# An antibody Fv against a calcineurin-like phosphoesterase

The target is a calcineurin-like phosphoesterase domain-containing protein from Chlamydiota.

Target sequence: MDERLIENWNALIAPEDTVFFLGDFGLGTTDFLADLCVRLHGNKTGIRGNHDGTPAKMHKIGFSLVLESAFIKIGRHQVELVHIPSQPAPPHFQLHGHVHEKRPNKLVDRQLNLSVEVWDYKPVSEKTIVALLDRADPL

Starting Fv, numbered sequentially along each chain: VH: EVQLQESGAELVRPGTSVKMSCKAAGYTFTDYDIGWVKQRPGHGLEWIGDIDPGEGYTNYNEKFKGKATLTADTSSSTAYMQLSSLTSEDSALYYCARNLTPVFIILAYWGQGTLVTVSA VL: DIVMTQSPASLSASVGETVTITCRASENIRRSLTWYQQKQGKSPQLLVYNANTLAEGVPSRFSGSGSGTQFSLKINSLQPEDFGSYYCQHNFGGTYTFGTGTKLEIK

Co-folded model of the target and the binder:
Amino acid sequence: MDERLIENWNALIAPEDTVFFLGDFGLGTTDFLADLCVRLHGNKTGIRGNHDGTPAKMHKIGFSLVLESAFIKIGRHQVELVHIPSQPAPPHFQLHGHVHEKRPNKLVDRQLNLSVEVWDYKPVSEKTIVALLDRADPL
Amino acid sequence: EVQLQESGAELVRPGTSVKMSCKAAGYTFTDYDIGWVKQRPGHGLEWIGDIDPGEGYTNYNEKFKGKATLTADTSSSTAYMQLSSLTSEDSALYYCARNLTPVFIILAYWGQGTLVTVSA
Amino acid sequence: DIVMTQSPASLSASVGETVTITCRASENIRRSLTWYQQKQGKSPQLLVYNANTLAEGVPSRFSGSGSGTQFSLKINSLQPEDFGSYYCQHNFGGTYTFGTGTKLEIK
């Protein structure tokens, strides 16, 4: 798992890229996770998950910014980043983690599951996300 | 050194239009949205809209649809706002501002403001 | 539309005091709240974003807190340069609204 994730990650992510984690980075000691995080390319921003511990722990692991949620621009779309998908689904697009393989790797009710289990253990590119959002909300 | 230099003060008549500019320097113009904000004395701040200079997409506050038009010229790294059908309610200080990062929707770098005075 | 209400509208305080300014959203905006400082005759300046993240260069005597509908900006040990106006703003759901503003004046 971890070695395959690192290989997939570093093949796709340049050291200067900005990467968003939508929670549940991993289970283990802070030192173990810090060692793993150092091996991953990119500047990491974390949306704190229910298993990630405190913001202080996440900073020690290697996240440069730790948030509970955020609204960001991706392509022409404004989307919410959360760990746990909202119920009921919001009127805006929402990118989430938490549910692992329980939801598919496609947009359902304006929600997109970005858990690595449904994306072949690879990070999902901005281009891929934009294509899905553009199809769902065409000009 | 991100810099936004806005055009000078405007004294205009009711019923006319005015176009103001926001020249960007110190960063890649097409990578960041530019937002526009109105400030009237005693009325605080109002978001007008924003523009993606790279793709040309705009997002307007419903209150300003039909009043404000946002454009950008990538060759000069300049964003523009045109206000139409001017009234005394449009007399205000108008700011342009750039987002903190390419992705966070947070106005972080502000111009000095363009004062518009609408007078008969 | 989400309405942002600040209180108090005006506040007088002395250098060295600690003050708290509040911002209330009419709907749950999670933590999608930004604080701006505007000194007289100057442009607004980013102070806090995502409710409690200090912008670069902002002194640690400033702190933001809150989530959902209730938010606060606290200024410990006021300095002469802290007097001016403060605005909250949400960026939730693709729309943006500024709060009504709070003017902080020297007593």
């Amino acid at each position: 798992m971890d070695e395959r994730l690192i290989e997939n990650w570093n093949a796709l992510i340049a050291p200067e890229d900005t990467v968003f984690f939508l929670g549940d980075f991993g289970l283990g000691t802070t030192d173990f996770l810090a060692d793993l995080c150092v091996r991953l390319h990119g500047n990491k921003t974390g949306i704190r998950g229910n298993h990630d511990g405190t913001p202080a722990k996440m900073h020690k692991i290697g996240f440069s910014l730790v948030l509970e949620s955020a609204f960001i621009k991706i392509g022409r779309h404004q989307v919410e980043l959360v760990h746990i998908p909202s119920q009921p689904a919001p009127p805006h697009f929402q990118l989430h983690g938490h549910v692992h393989e329980k939801r598919p790797n496609k947009l359902v009710d304006r929600q997109l599951n970005l858990s690595v289990e449904v994306w072949d253990y690879k990070p999902v590119s901005e281009k891929t996300i934009v294509a899905l959002l553009d199809r769902a909300d065409p000009l | 050194e991100v810099q936004l230099q806005e055009s000078g003060a405007e004294l205009v008549r009711p019923g006319t239009s005015v176009k103001m500019s926001c020249k960007a320097a110190g960063y890649t113009f097409t990578d960041y949205d530019i937002g526009w904000v109105k400030q009237r004395p005693g009325h605080g701040l109002e978001w007008i809209g924003d523009i993606d200079p790279g793709e040309g997409y705009t997002n307007y506050n419903e209150k300003f649809k039909g009043k404000a038009t946002l454009t950008a010229d990538t060759s000069s790294s300049t964003a523009y706002m045109q206000l139409s059908s001017l009234t005394s309610e449009d007399s205000a200080l108008y700011y342009c501002a750039r987002n903190l990062t390419p992705v966070f929707i947070i106005l972080a770098y502000w111009g000095q403001g363009t004062l518009v005075t609408v007078s008969a | 539309d989400i309405v942002m209400t600040q209180s108090p509208a005006s506040l007088s305080a002395s250098v060295g005091e600690t003050v708290t300014i509040t911002c209330r959203a009419s709907e749950n905006i999670r933590r999608s709240l930004t604080w701006y400082q505007q000194k007289q005759g100057k442009s607004p300046q980013l102070l806090v974003y995502n409710a409690n993240t200090l912008a670069e260069g902002v002194p640690s005597r400033f702190s933001g807190s809150g989530s959902g509908t209730q938010f606060s900006l606290k200024i410990n040990s006021l300095q002469p340069e802290d007097f001016g106006s403060y605005y909250c703003q949400h960026n939730f759901g693709g729309t943006y609204t500024f709060g009504t503003g709070t003017k902080l004046e020297i007593k």

All structures and binding outcomes described here are computational predictions, not measurements.

## The light chain loops and target K73

The first mutant carries light T53I, in CDR-L2, where threonine only grazes target L65 and L67. This variant shows better predicted binding than the starting design and becomes the current lead. Isoleucine packs against target L67, so added nonpolar contact may help in this setting, although that need not make it a requirement.

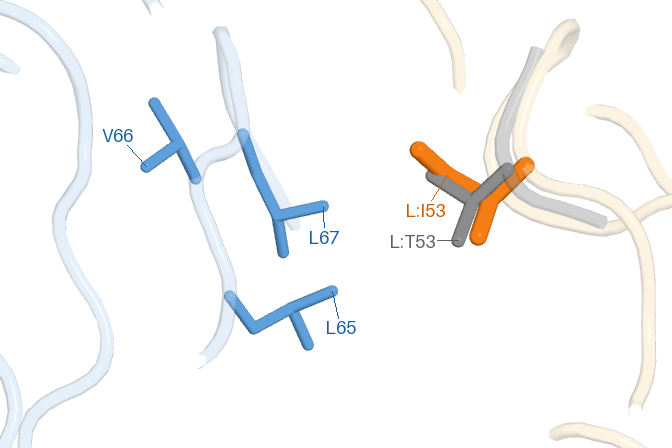
Light T53I beside target L65, V66 and L67, with the old side chain gray, the new one orange and the target residues blue. These views use one predicted model apiece and draw its polar contacts as dashes; the description keeps to bonds found in a majority of the models.

Light F92Y adds a hydroxyl to a CDR-L3 ring that rests on target F71 and H92. Predicted binding moves in neither direction, and F92 stays. Tyrosine keeps both partners and reaches target E80, while light R30 meets target V82. Extra contacts do not necessarily bring a benefit.

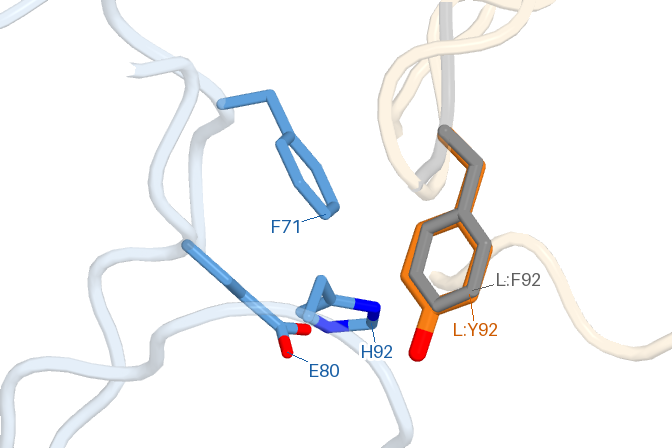
Light F92Y with target F71, E80 and H92.

Heavy D33R reverses the charge of a CDR-H1 residue that forms a salt bridge with target K73. Against the current lead, it is predicted to make a poorer binder and is dropped. Arginine hydrogen-bonds to the backbone of target G75 but places positive charge beside the lysine. Heavy D52 also loses its bridge to that lysine, although heavy D50 gains one. Repulsion and the disrupted pairing probably explain the decline.

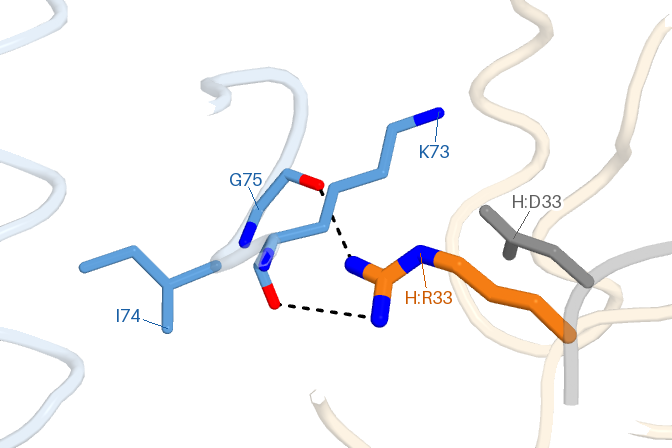
Heavy D33R with target K73, I74 and G75.

Light Y96A removes a CDR-L3 side chain that lies against target Q78 and hydrogen-bonds to it. The computed comparison with the current lead comes out far worse, so tyrosine is retained. The mutant cannot be placed reliably on the target, leaving no contacts to interpret and no grounds for blaming the hydrogen bond alone.

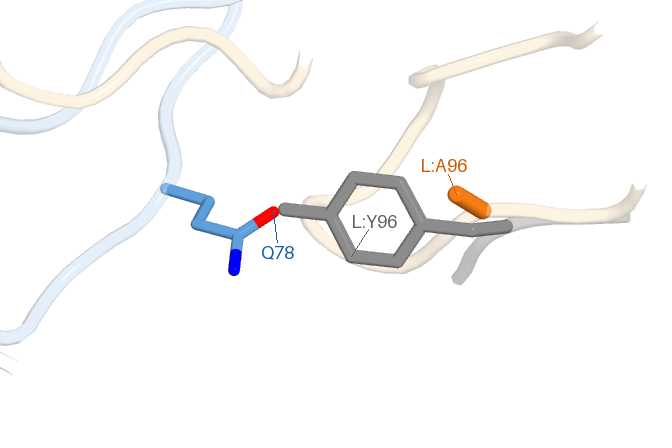
Light Y96A, overlaid on the earlier design's pose, with target Q78.

Heavy Y57N replaces the CDR-H2 ring lying against target R76 with a small amide. Predicted affinity stands level with that of the current lead, which is kept. Asparagine still touches target R76, suggesting that this contact does not need an aromatic ring.

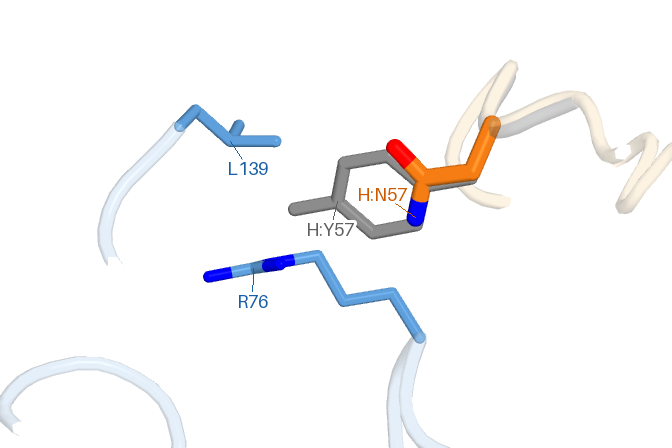
Heavy Y57N with target R76 and L139.

Light F92W enlarges the ring that contacts target F71 and H92. The variant shows essentially unchanged binding in the prediction and is set aside. Like tyrosine, tryptophan preserves these contacts and adds target E80. Phenylalanine apparently supplies enough aromatic surface already.

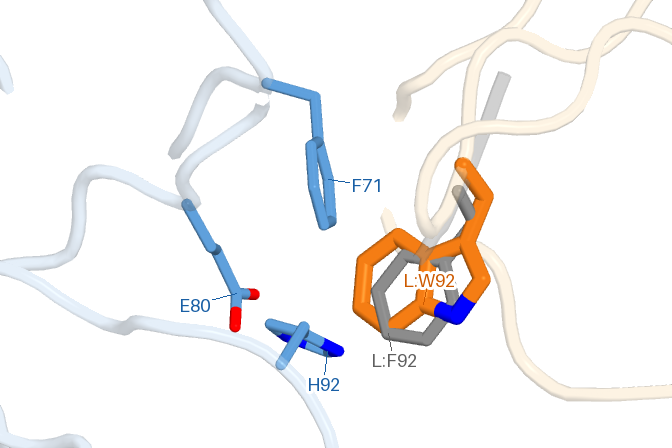
Light F92W with target F71, E80 and H92.

## CDR-H3 and the target strands

Heavy I105T puts a smaller, polar residue where isoleucine packs against target I72 and Q78. Modelled binding shifts neither up nor down, and isoleucine stays. Threonine loses target I72 but remains against target Q78 and hydrogen-bonds to it. The polar gain may offset the nonpolar loss.

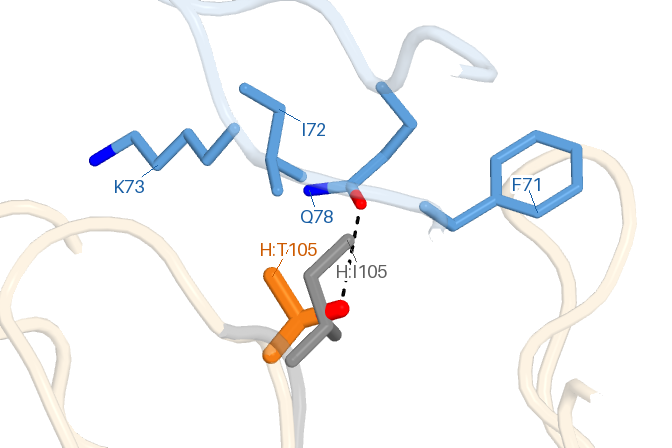
Heavy I105T with target F71, I72, K73 and Q78.

Heavy F104I removes a ring from the hydrophobic patch formed by target F20, L65, L67 and I72. It is predicted to leave binding about equal to that of the current lead and is not adopted. Isoleucine only brushes target L65, L67, F71 and I72, and light I53 loses its packing with target L67. Light Y49 now meets target L65, which may compensate, but the contacts do not fully explain this tolerance.

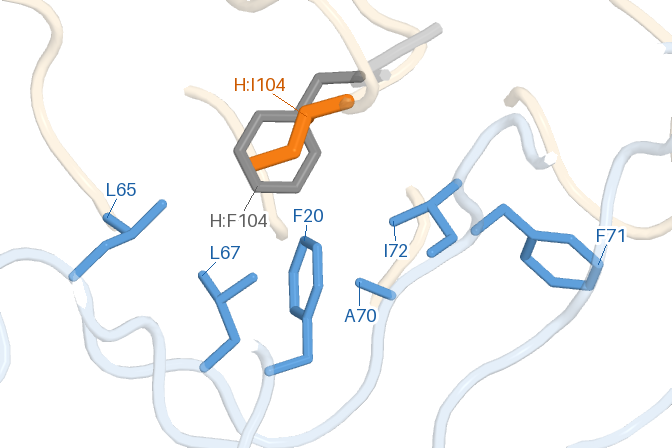
Heavy F104I with target F20, L65, L67, A70, F71 and I72.

Heavy V103Y enlarges a residue that touches target F20 and shares a backbone-to-backbone hydrogen bond with target K73. Compared with the current lead, the computed result is better, and the substitution is carried forward alongside light T53I. Tyrosine preserves both interactions, extends over target T18 and I72, and hydrogen-bonds to target E126. The ring probably covers strand surface that valine is too short to reach, without disturbing the backbone pairing.

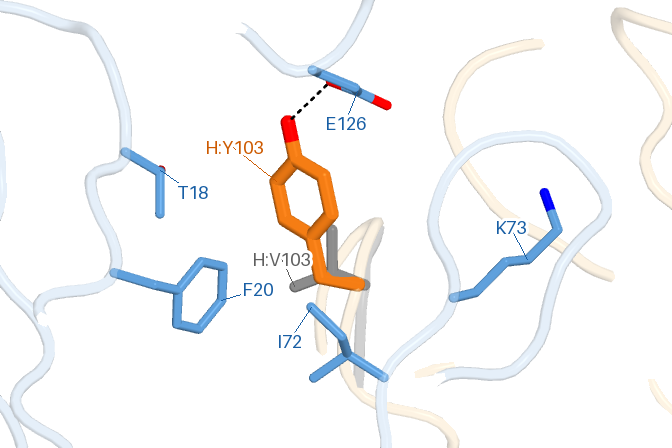
Heavy V103Y with target T18, F20, I72, K73 and E126.

## The light chain around target L67, F71 and Q78

Light N52G removes a CDR-L2 side chain that has no persistent contact with the target. Expected affinity is level with that of the current lead, so asparagine remains. Glycine makes no lasting contact either, consistent with a position outside the binding surface.

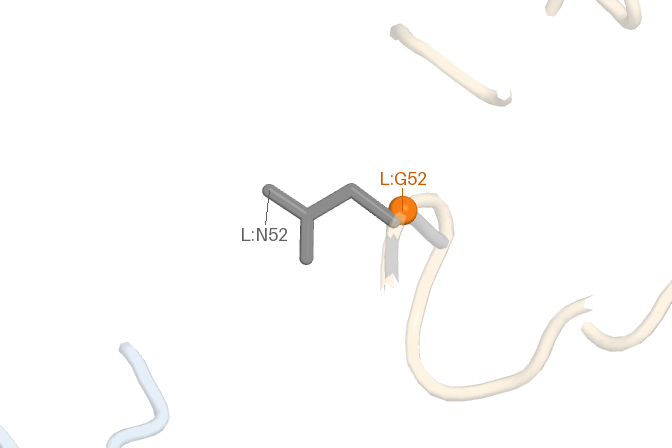
Light N52G, with no target residue near enough to be drawn.

Light F92Y is now tested with heavy Y103 present, the phenylalanine still resting on target F71 and H92. This mutant shows unchanged predicted binding and is not kept. Tyrosine again adds target E80 to those partners, a contact that seems to contribute little in either background.

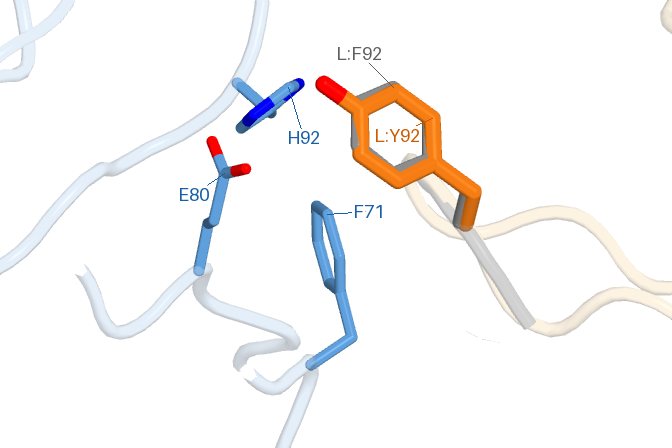
Light F92Y beside target F71, E80 and H92.

Light S32N lengthens a CDR-L1 residue that just reaches target F71. The prediction shows no clear movement in binding, and serine stays. Asparagine hydrogen-bonds to the backbone of target F71. Since polar groups give up bonds to water when they pair, the net gain may be negligible.

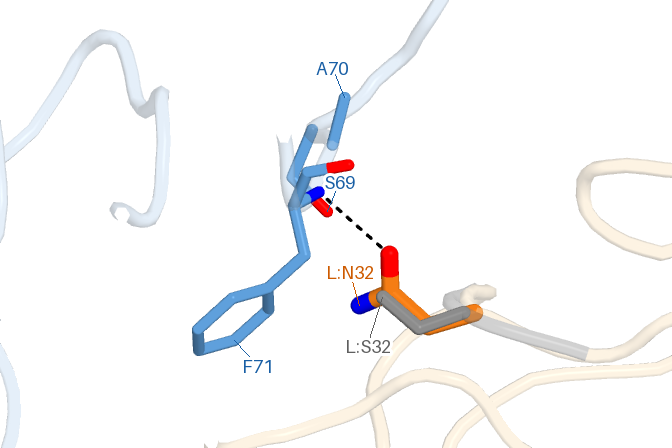
Light S32N with target S69, A70 and F71.

Light G93W introduces a large ring into CDR-L3, where glycine skims target F71 and H92. The Fv is predicted to bind less well than the current lead, and the mutant is discarded. Tryptophan packs against target F71, Q78 and H92, but heavy D52 loses its packing and salt bridge with target K73, and heavy I105 loses target I72. The bulky side chain may shift the Fv enough to weaken contacts across the interface.

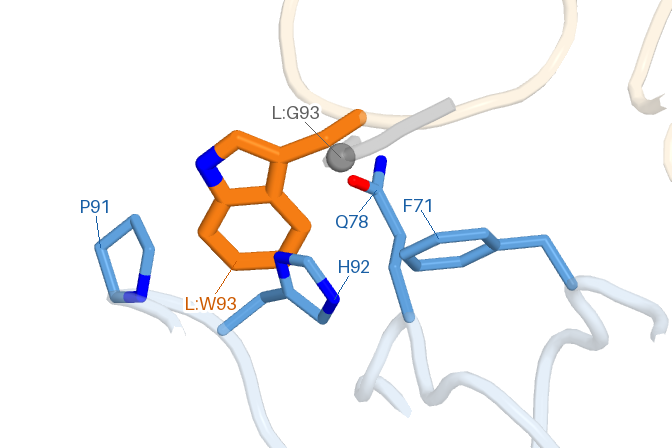
Light G93W with target F71, Q78, P91 and H92.

Light Y96S puts a short polar side chain in place of the tyrosine that hydrogen-bonds to target Q78. Mutant and current lead are computed to be roughly equivalent, and tyrosine is kept. Serine has no stable target contact, while heavy I105 gains one with target F71. Neither the ring nor its hydrogen bond therefore appears essential here. The contrast with alanine could reflect serine's polarity or the arrival of heavy Y103, and these mutants cannot separate the two.

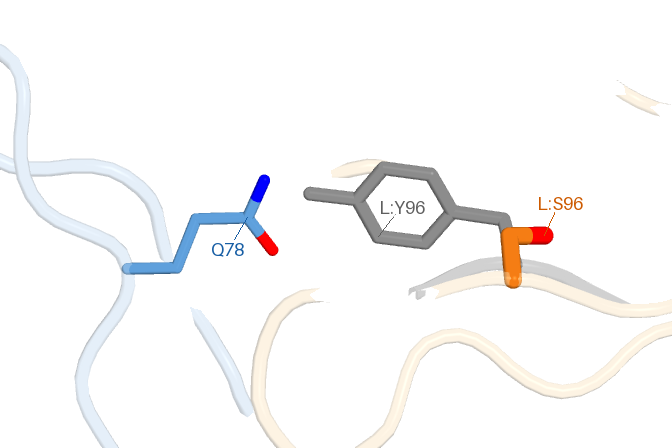
Light Y96S with target Q78.

Light G93P exchanges the flexible glycine, in marginal contact with target F71 and H92, for a constrained residue. Predicted affinity stands above that of the current lead, and this mutant takes its place. Proline packs against target F71, Q78 and H92. Light R30 and S32 also settle onto target F71, and the light N91 backbone hydrogen-bonds to target Q78. In exchange, heavy I105 loses target I72 and light R30 loses its hydrogen bond to target S86.

Proline reaches the same residues as tryptophan while preserving the heavy D52 salt bridge. Its compact ring probably fits the available space better and may also steady the loop.

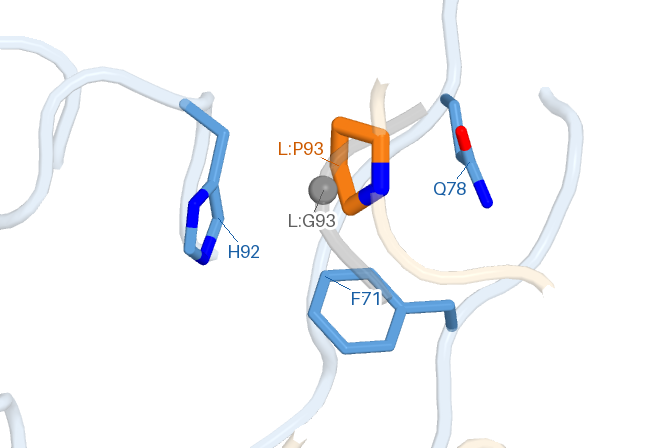
Light G93P with target F71, Q78 and H92.

Light I53S places a small polar residue where isoleucine lies against target L67. The variant shows about the same modelled binding, so isoleucine remains. Serine, like the original threonine, only grazes target L65 and L67. The earlier benefit of isoleucine may matter less once heavy Y103 and light P93 are present, though the contacts do not settle this.

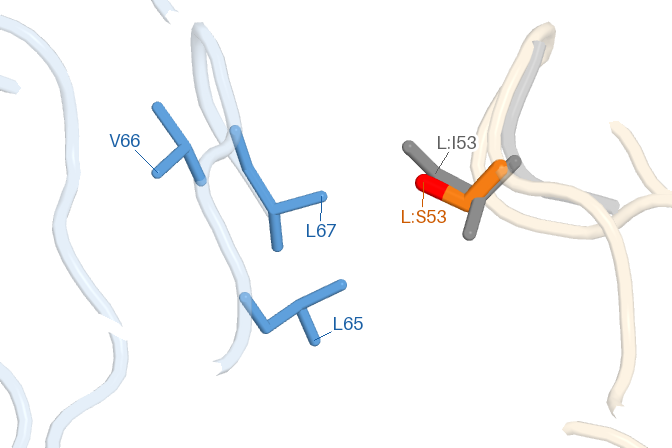
Light I53S with target L65, V66 and L67.

Light F92Y is next tested beside light P93, with phenylalanine again contacting target F71 and H92. Predicted binding neither rises nor falls appreciably, and the current lead stands. Tyrosine keeps both contacts and hydrogen-bonds to target H92. Light R30 regains its bond to target S86 and touches target H92, while light N50 meets target A70. However, packing is lost between light P93 and target H92 and between light Y96 and target Q78, so gains and losses may cancel.

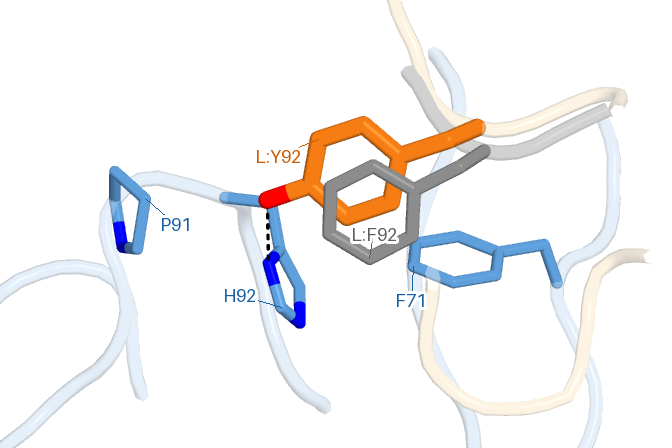
Light F92Y with target F71, P91 and H92.

## The assembled interface

The best design combines light T53I, heavy V103Y and light G93P. It is predicted to bind far better than the starting Fv, with moderate confidence in the modelled interface.

Final sequence: VH: EVQLQESGAELVRPGTSVKMSCKAAGYTFTDYDIGWVKQRPGHGLEWIGDIDPGEGYTNYNEKFKGKATLTADTSSSTAYMQLSSLTSEDSALYYCARNLTPYFIILAYWGQGTLVTVSA VL: DIVMTQSPASLSASVGETVTITCRASENIRRSLTWYQQKQGKSPQLLVYNANILAEGVPSRFSGSGSGTQFSLKINSLQPEDFGSYYCQHNFPGTYTFGTGTKLEIK

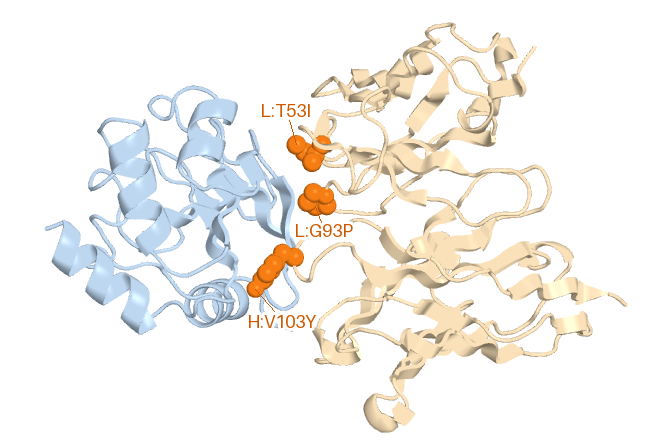
The final complex, with the target pale blue, the binder pale orange and the side chains that differ from the start as orange spheres.

The predictions favor tyrosine at heavy 103, covering target T18, F20 and I72 while its backbone pairs with target K73, and a compact proline at light 93 against target F71, Q78 and H92. They also favor keeping acidic heavy D33 and D52 around target K73. Isoleucine at light 53 helps initially beside target L67, although serine does about as well in the final background.

The surrounding contacts appear more forgiving. Phenylalanine, tyrosine and tryptophan all serve at light 92, and heavy 57, 104 and 105 each accept the smaller residue tested. The salt bridge from light R30 to target E80 persists, but its importance is untested.

The predictions argue against positive charge at heavy 33, great bulk at light 93 and alanine at light 96, although serine is tolerated there in a later background. Overall, they favor side chains that fill available space on the target strands while leaving the salt bridges to target K73 intact.